Client: The target is a RelE toxin from Leptospira, possibly only one domain of it, and the binder is a 93-residue minibinder. Here is the target sequence: MKRIFIHLSDFDLFWKKAGLEDEELKKLQEFLLENPKYGPVIKGSNGIRKIRWKKKGIGKSGGVRVFYLDIEEFSVLFLITLLEKNDKENLSKKELVVLAELVTSLKELIQSKRVQHEKRK
And this is the starting binder, the first incumbent: MKKSKKDQETANRVFLMFLRILLDMLMSGYDDNDLIEDIFDVLEKKMNKYNMPDEARELFREFKAVIFNYKKSKLRDLEEKLNKLDDKYFRRR

A model of the two together, with the target as the first chain:
Amino acid sequence: MKRIFIHLSDFDLFWKKAGLEDEELKKLQEFLLENPKYGPVIKGSNGIRKIRWKKKGIGKSGGVRVFYLDIEEFSVLFLITLLEKNDKENLSKKELVVLAELVTSLKELIQSKRVQHEKRK
Amino acid sequence: MKKSKKDQETANRVFLMFLRILLDMLMSGYDDNDLIEDIFDVLEKKMNKYNMPDEARELFREFKAVIFNYKKSKLRDLEEKLNKLDDKYFRRR
Repeated sequence: MKRIFIHLSDFDLFWKKAGLEDEELKKLQEFLLENPKYGPVIKGSNGIRKIRWKKKGIGKSGGVRVFYLDIEEFSVLFLITLLEKNDKENLSKKELVVLAELVTSLKELIQSKRVQHEKRK
Repeated sequence: MKKSKKDQETANRVFLMFLRILLDMLMSGYDDNDLIEDIFDVLEKKMNKYNMPDEARELFREFKAVIFNYKKSKLRDLEEKLNKLDDKYFRRR
């Protein structure tokens, strides 16, 4: 299977800050590859999905909310950001506007690539 | 066309997010050059449409130089510069 995970902003920093390790990141990635549409789409985001991910370990665990976007045409899944259990429940309106514009730009890129490929055939 | 201050701030952040996408693709060994070039085209369109900060424009030029001159040893330098711009414009408190 061919899919690249791209981490936006400081996703890896926030992942480590939440107490999650590389092995748990691999488990998240494997889950999302098998279940790319598991998380519901966030209203107003133009396709960004949210899932809850629980930390596993010896002590009591907090969860994180992972925000992601799967773009099958690029074979890319974006790990956008995360919020810890005690953070705000959802992304702010300003964050959503930026992310929605990013998704719009990515979708325009996909549409342009499709037209270019069809004309070359 | 003139854009509002809110639209300009959104465009600045999206521009830096696309640079992050390029960096991650290059550091992970992604080899679809057509997609890389398409992302450069998006970035150039955004620079032409919006008044990007000078430091973001300069970083874009450095990305182009590193990528088209195959100087992968400079990717860590690009990462550091991008991290500084992200801190200035994106830092989550």
Where does the binder sit?

Consultant: On a largely greasy surface with charged edges. The target offers strand residues such as Ile4, Ile6 and Phe78, the loop residue Leu8, and a helix carrying Val98, Leu102, Leu106 and Leu109, with Glu101 and Lys113 among its charges. The binder's helix 1 supplies most of the contacts, including Val14, Met17, Phe18 and Ile21. Helix 2 adds Leu35 and Val42, and Tyr30 reaches in from the loop between them. Everything here, structures and outcomes alike, is computed; nothing has been measured in a laboratory.

Client: Start with Lys46, in the binder's helix 2. What's the predicted binding outcome of K46R?

Consultant: No meaningful shift is predicted, so the incumbent stays. Lys46 hydrogen-bonds to the target's Ser105. Arg46 keeps that bond and adds a salt bridge with Glu101, but binder Asp24 loses its hydrogen bond to the backbone of His7. Perhaps the gain and the loss offset each other. Lys113 merely changes partners, from binder Asp32 to Asp38.

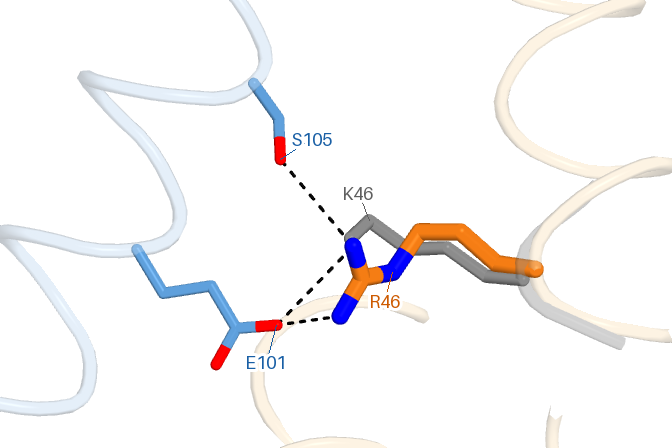
Close-up of K46R, with the old side chain in gray, the new one in orange and target residues Glu101 and Ser105 in blue. Each close-up shows one of several predicted models, with close polar atoms joined by dashes; a bond that most other predictions lack is treated as absent in the text.

Client: Next is Ile39, also in helix 2. Say what I39L is predicted to do to the interaction with the target.

Consultant: Nothing notable; the interaction is expected to hold, and the mutation isn't carried forward. Ile39 only grazes target Leu109, whereas Leu39 sits firmly against it. Binder Val42 loses its own contact with Leu109, though, so one greasy contact may simply replace another.

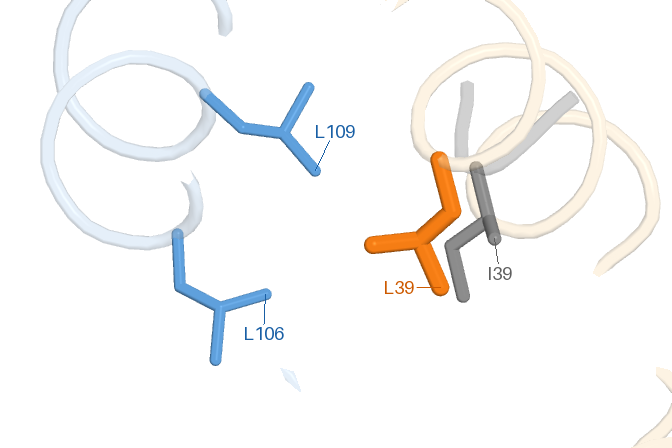
Close-up of I39L beside target residues Leu106 and Leu109.

Client: Now a double mutant in helix 1, V14Y with M25Y. Is binding to the target predicted to get worse or better?

Consultant: Worse, most likely, so the incumbent stays. Val14 touches the target's Val98, Glu101 and Leu102, and Met25 touches Ile6. The mutant has no reliably modelled interface, so its new contacts can't be read. Two bulky aromatic rings may be too large for these places, but the pair doesn't show which mutation does the harm.

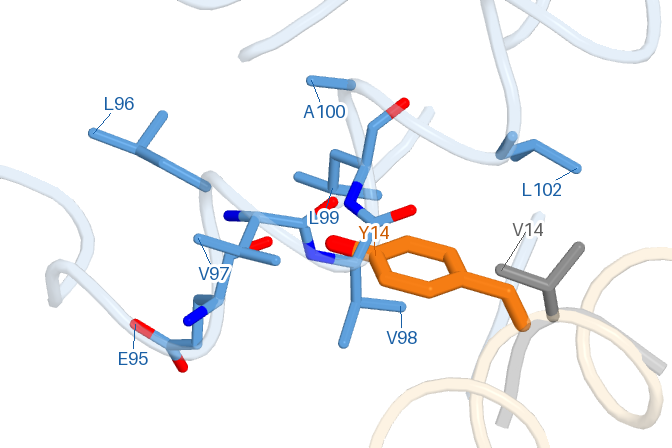
Close-up of V14Y laid onto the earlier design's pose, near target residues Val97, Val98 and Leu102.

Client: Tyr30 lies in the loop between helices 1 and 2. Is the Y30V variant a predicted improvement over the incumbent for binding the target?

Consultant: No, it's a predicted step backward, and Tyr30 stays. Its ring rests against target Ile4, and its side chain hydrogen-bonds to the backbone of Phe74. Valine has neither a ring nor a hydroxyl, so it cannot make that hydrogen bond, which may explain the loss. The mutant's own placement is too uncertain to say more.

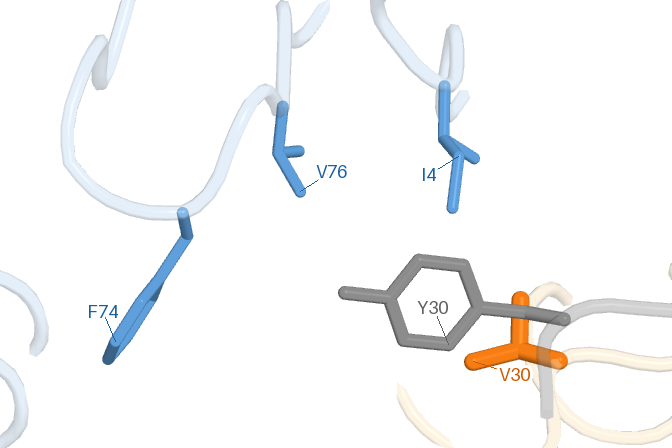
Close-up of Y30V near target residues Ile4, Phe74 and Val76.

Client: Back to helix 1 for a pair, R20H with D24V. True or false: the variant is predicted to outperform the incumbent in binding the target.

Consultant: False, it is predicted to underperform, and neither mutation is kept. Arg20 lies along the target's Leu8, while Asp24 touches Ile6 and hydrogen-bonds to the backbone of His7. Valine's side chain can't form that hydrogen bond, a plausible part of the loss. R20H changes at the same time, however, and no dependable contacts are modelled for either new residue.

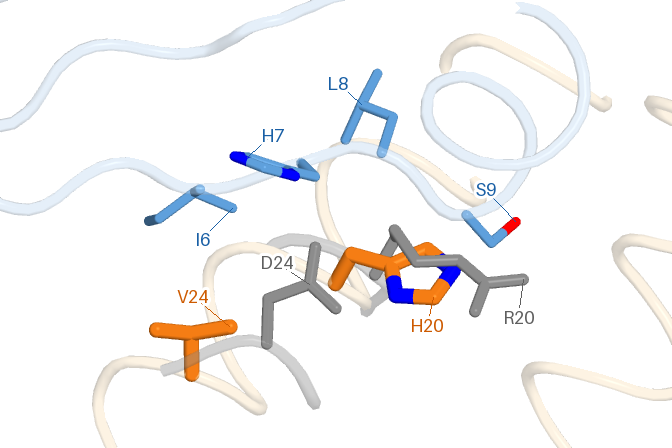
Close-up of R20H and D24V near target residues Ile6, His7, Leu8 and Ser9.

Client: Val42 is in helix 2. Does V42L leave predicted binding intact?

Consultant: Yes, and it is predicted to improve it, so V42L joins the incumbent. Valine and leucine both sit against the target's Leu109. The larger greasy side chain may cover that surface better, but the contact list doesn't prove it: several contacts elsewhere disappear, including Asp24's hydrogen bond to His7.

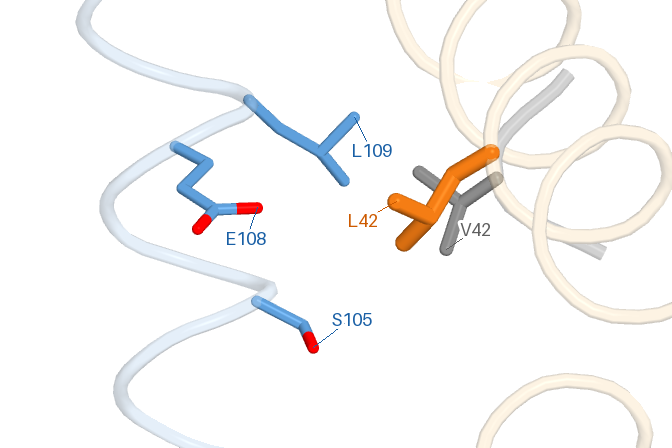
Close-up of V42L near target residues Ser105, Glu108 and Leu109.

Client: With Leu42 in place, take L35P in helix 2 together with F90S in a loop near the binder's end. What's the predicted binding outcome?

Consultant: A reduction, so the incumbent stays. Leu35 touches the target's Phe74, and Pro35 still does; residue 90 has no steady target contact before or after. The contacts therefore don't explain the result. Proline fits poorly within most helices, so a disturbed helix 2 is one possibility, but F90S can't be ruled out as a cause.

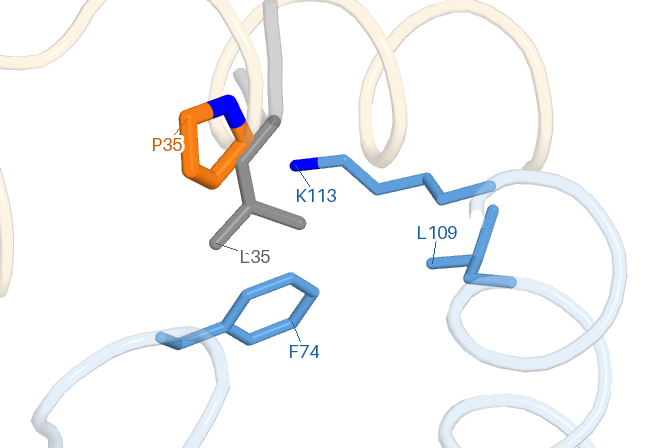
Close-up of L35P near target residues Phe74, Leu109 and Lys113.

Client: Asp32 is in the loop leading into helix 2. Say what D32Y is predicted to do to the interaction with the target.

Consultant: Nothing notable; the interaction is expected to hold, with the incumbent unchanged. Asp32 forms a salt bridge with the target's Lys113. Tyr32 gives that up and rests against Ile4 instead, while binder Asp38 takes over Lys113. Tyr30 also loses its hydrogen bond to Phe74's backbone, so gains and losses may roughly cancel.

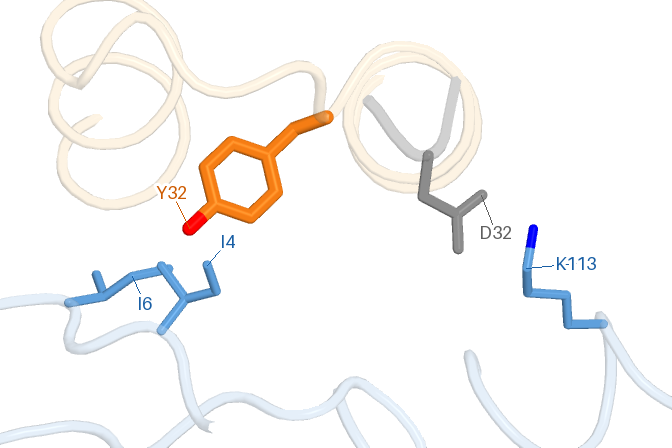
Close-up of D32Y near target residues Ile4, Ile6 and Lys113.

Client: Another helix 2 pair: L35Y with I39V. Can you tell me whether predicted binding gets worse or better?

Consultant: Worse, most likely, and by a large margin; both mutations are dropped. In the incumbent, Leu35 rests against target Phe74 and Ile39 only brushes Leu109. Tyrosine is bulkier and more polar than leucine, which may suit this greasy spot badly. Still, the two changes aren't separated, and the mutant's contacts aren't reliably modelled.

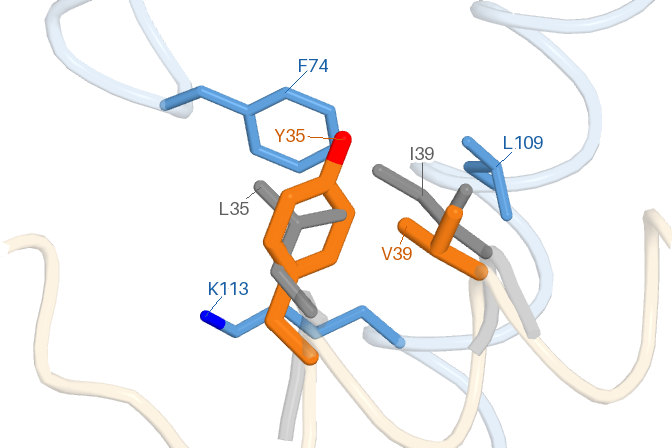
Close-up of L35Y and I39V near target residues Phe74, Leu109 and Lys113.

Client: Ile21 sits in helix 1. Is the I21M variant a predicted improvement over the incumbent for binding the target?

Consultant: No, it's a large predicted step backward, and Ile21 remains. It rests against the target's Leu8 and Phe78. Methionine is also greasy, but longer and more flexible, so it may fill this space less neatly. No trustworthy placement of Met21 is available to test that.

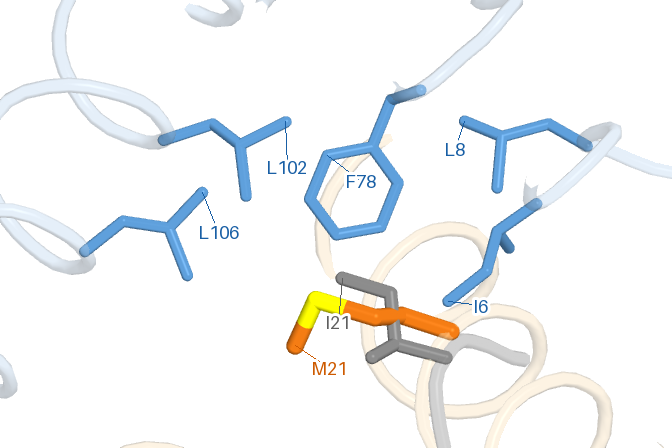
Close-up of I21M near target residues Ile6, Leu8, Phe78, Leu102 and Leu106.

Client: Asp24 comes up again, this time alone. True or false: the D24N variant is predicted to outperform the incumbent in binding the target.

Consultant: True, it is predicted to outperform it, and D24N joins V42L in the incumbent. Asp24 currently touches only the target's Ile6. Asn24 keeps that contact and adds a side-chain hydrogen bond to the backbone of His7. A neutral, polar side chain seems to suit this place, perhaps because it can form that bond without carrying a charge.

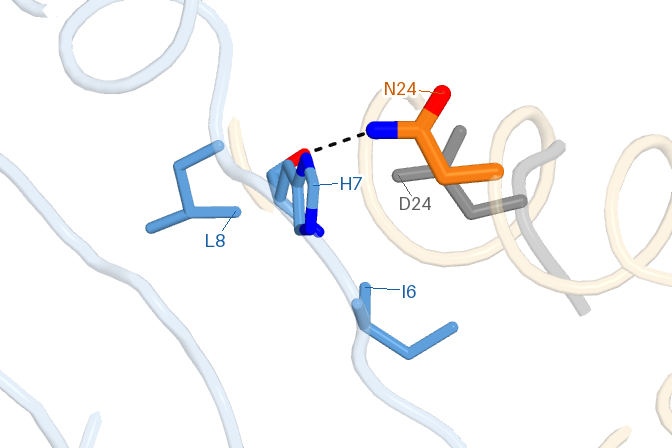
Close-up of D24N near target residues Ile6, His7 and Leu8.

Client: Asp34 is at the start of helix 2. Does D34E leave predicted binding intact?

Consultant: Yes, essentially untouched, so the incumbent stays. Asp34 has no steady contact with the target, and the longer Glu34 only just reaches Lys113. The charge is unchanged, and so slight a contact would be expected to add little.

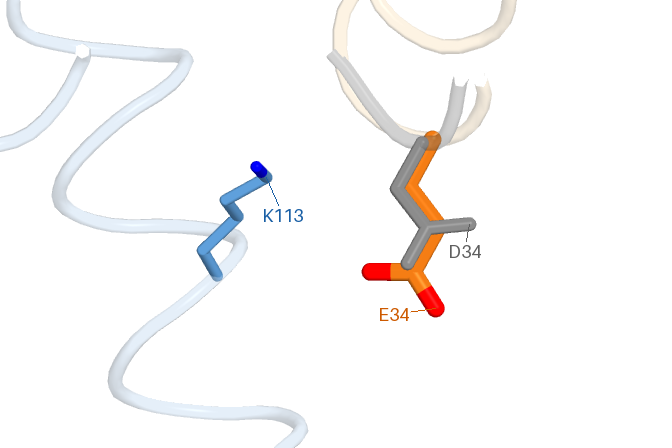
Close-up of D34E near target residue Lys113.

Client: Gln8 is near the beginning of helix 1. What's the predicted binding outcome of Q8N?

Consultant: No meaningful shift, and the mutation isn't adopted. Neither Gln8 nor Asn8 has a steady target contact. Swapping one neutral polar residue for another away from the interface gives little reason to expect a change.

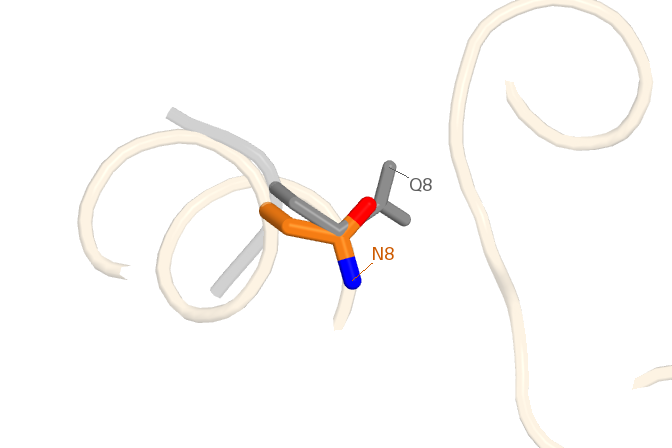
Close-up of Q8N, with no target residue close enough to be drawn.

Client: Two residues along the same helix is Thr10. Say what T10H is predicted to do to the interaction with the target.

Consultant: It loosens the interaction, with a large predicted loss, so Thr10 stays. Thr10 touches the target's Val98 and Glu101. His10 keeps both and adds Val97, so the contacts at this position don't explain the drop. The bulkier ring may fit at a cost the contacts don't show; binder Val14 does lose its touch on Leu102.

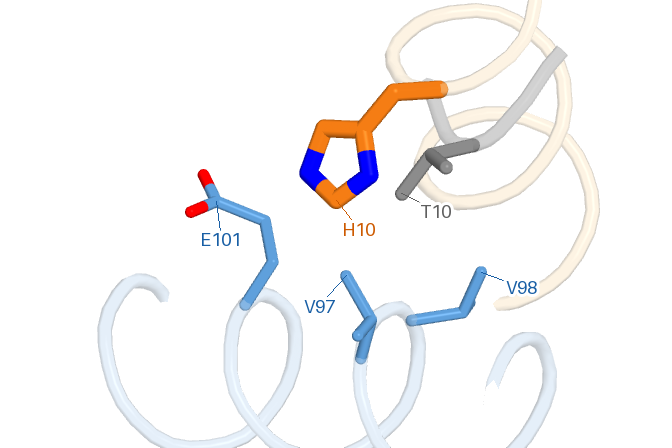
Close-up of T10H near target residues Val97, Val98 and Glu101.

Client: Lys71 is in a loop. Can you tell me whether predicted binding gets worse or better with K71D?

Consultant: Most likely neither, and the incumbent stands. The mutation reverses the charge, yet neither Lys71 nor Asp71 has a steady target contact. At this distance, the side chain's charge appears to matter little.

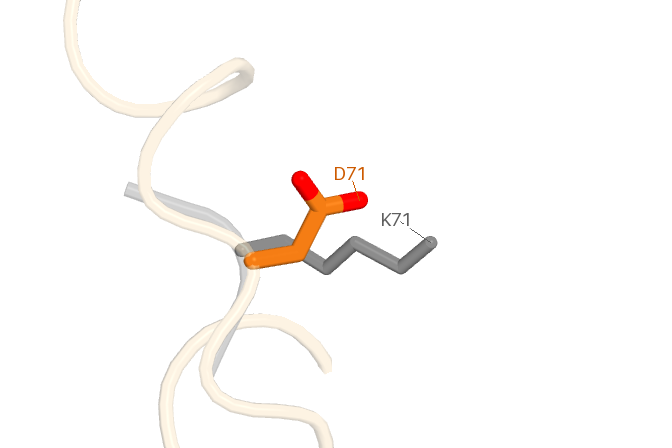
Close-up of K71D, with no target residue close enough to be drawn.

Client: Now M17Y in helix 1 with D86E in helix 4. Is this variant a predicted improvement over the incumbent for binding the target?

Consultant: Yes, a predicted improvement, and both mutations are carried forward. Met17 touches Val98, Leu99 and Leu102 on the target. Tyr17 keeps all three, adds Leu8 and hydrogen-bonds to Asp10. Asp86 only grazes Ser9, while the longer Glu86 hydrogen-bonds to it. Either change could help, but the pair doesn't divide the credit.

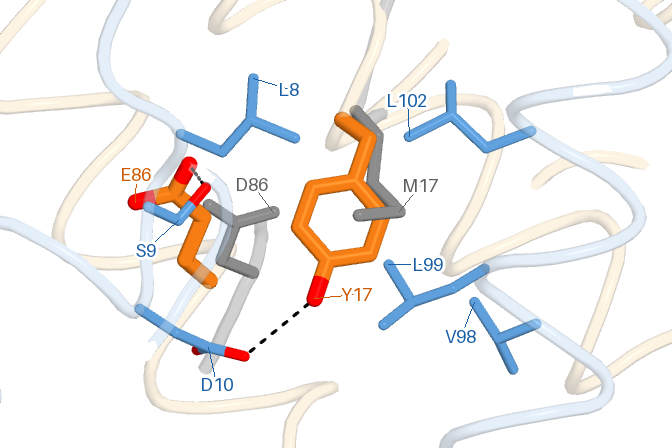
Close-up of M17Y and D86E near target residues Leu8, Ser9, Asp10, Val98, Leu99 and Leu102.

Client: Ile21 returns with a much larger replacement. True or false: the I21W variant is predicted to outperform the incumbent in binding the target.

Consultant: False, it is predicted to underperform by far, and Ile21 stays. Ile21 touches Ile6, Leu8 and Phe78. Trp21 gives up Leu8 but reaches Phe74, Leu106 and Leu109. Meanwhile Tyr30 loses its hydrogen bond to Phe74's backbone, and Glu86 loses Ser9. The large ring system may crowd its neighbors.

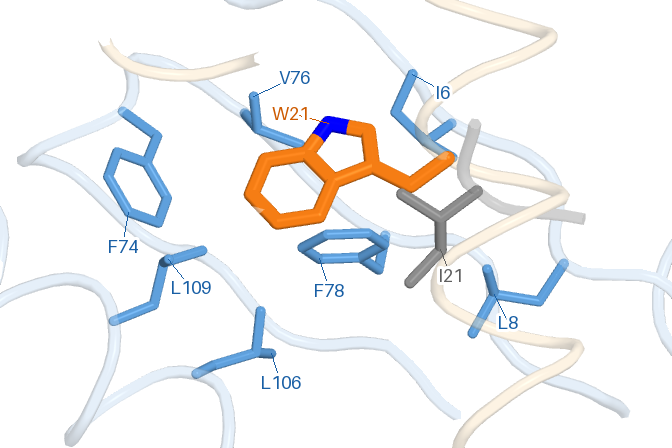
Close-up of I21W near target residues Ile6, Leu8, Phe74, Phe78, Leu106 and Leu109.

Client: Asn51 lies in a loop after helix 2. Does N51K leave predicted binding intact?

Consultant: Yes, essentially untouched, so the mutation isn't adopted. Neither Asn51 nor Lys51 has a steady target contact, and the added positive charge has no evident partner there.

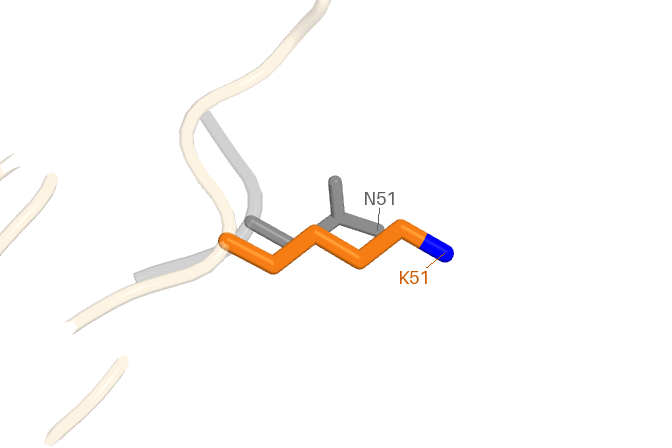
Close-up of N51K, with no target residue close enough to be drawn.

Client: Which design stands at the end?

Consultant: The incumbent carrying M17Y, D24N, V42L and D86E, which is predicted to be far better than the start. Its sequence is: MKKSKKDQETANRVFLYFLRILLNMLMSGYDDNDLIEDIFDLLEKKMNKYNMPDEARELFREFKAVIFNYKKSKLRDLEEKLNKLEDKYFRRR

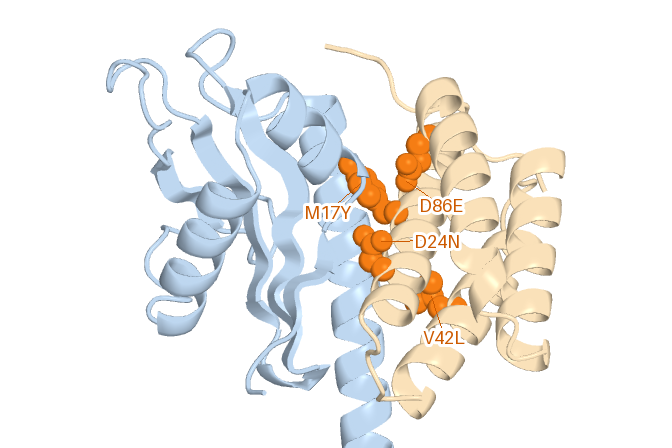
The whole final complex, with the target in pale blue, the binder in pale orange and the side chains that differ from the start as orange spheres.

Client: So what does this target want from a binder?

Consultant: The predictions favor a greasy core with a few well-placed polar groups. In helix 1, position 21 favors isoleucine: both the flexible methionine and the bulky tryptophan are predicted to cost a lot. Position 10 favors small threonine over histidine. Position 17 appears to suit tyrosine, which combines greasy contacts with a hydrogen bond to Asp10, though its benefit isn't separated from that of Glu86 beside Ser9.

Position 24 favors asparagine, whose side chain can bond to His7's backbone while touching Ile6. In the loop, Tyr30 is worth keeping for its ring against Ile4 and its bond to Phe74's backbone. In helix 2, leucine is favored at 42, against Leu109. Leucine also looks sensible at 35, though both replacements there come with a second mutation.

Avoid assuming that more contacts mean better predicted binding; T10H and I21W both argue against it. Be wary of adding bulk to helix 1 where the fit is already close, and of proline within helix 2. Positions 32 and 46 tolerate the changes tried, and those at 8, 51 and 71, away from the target, make no meaningful difference.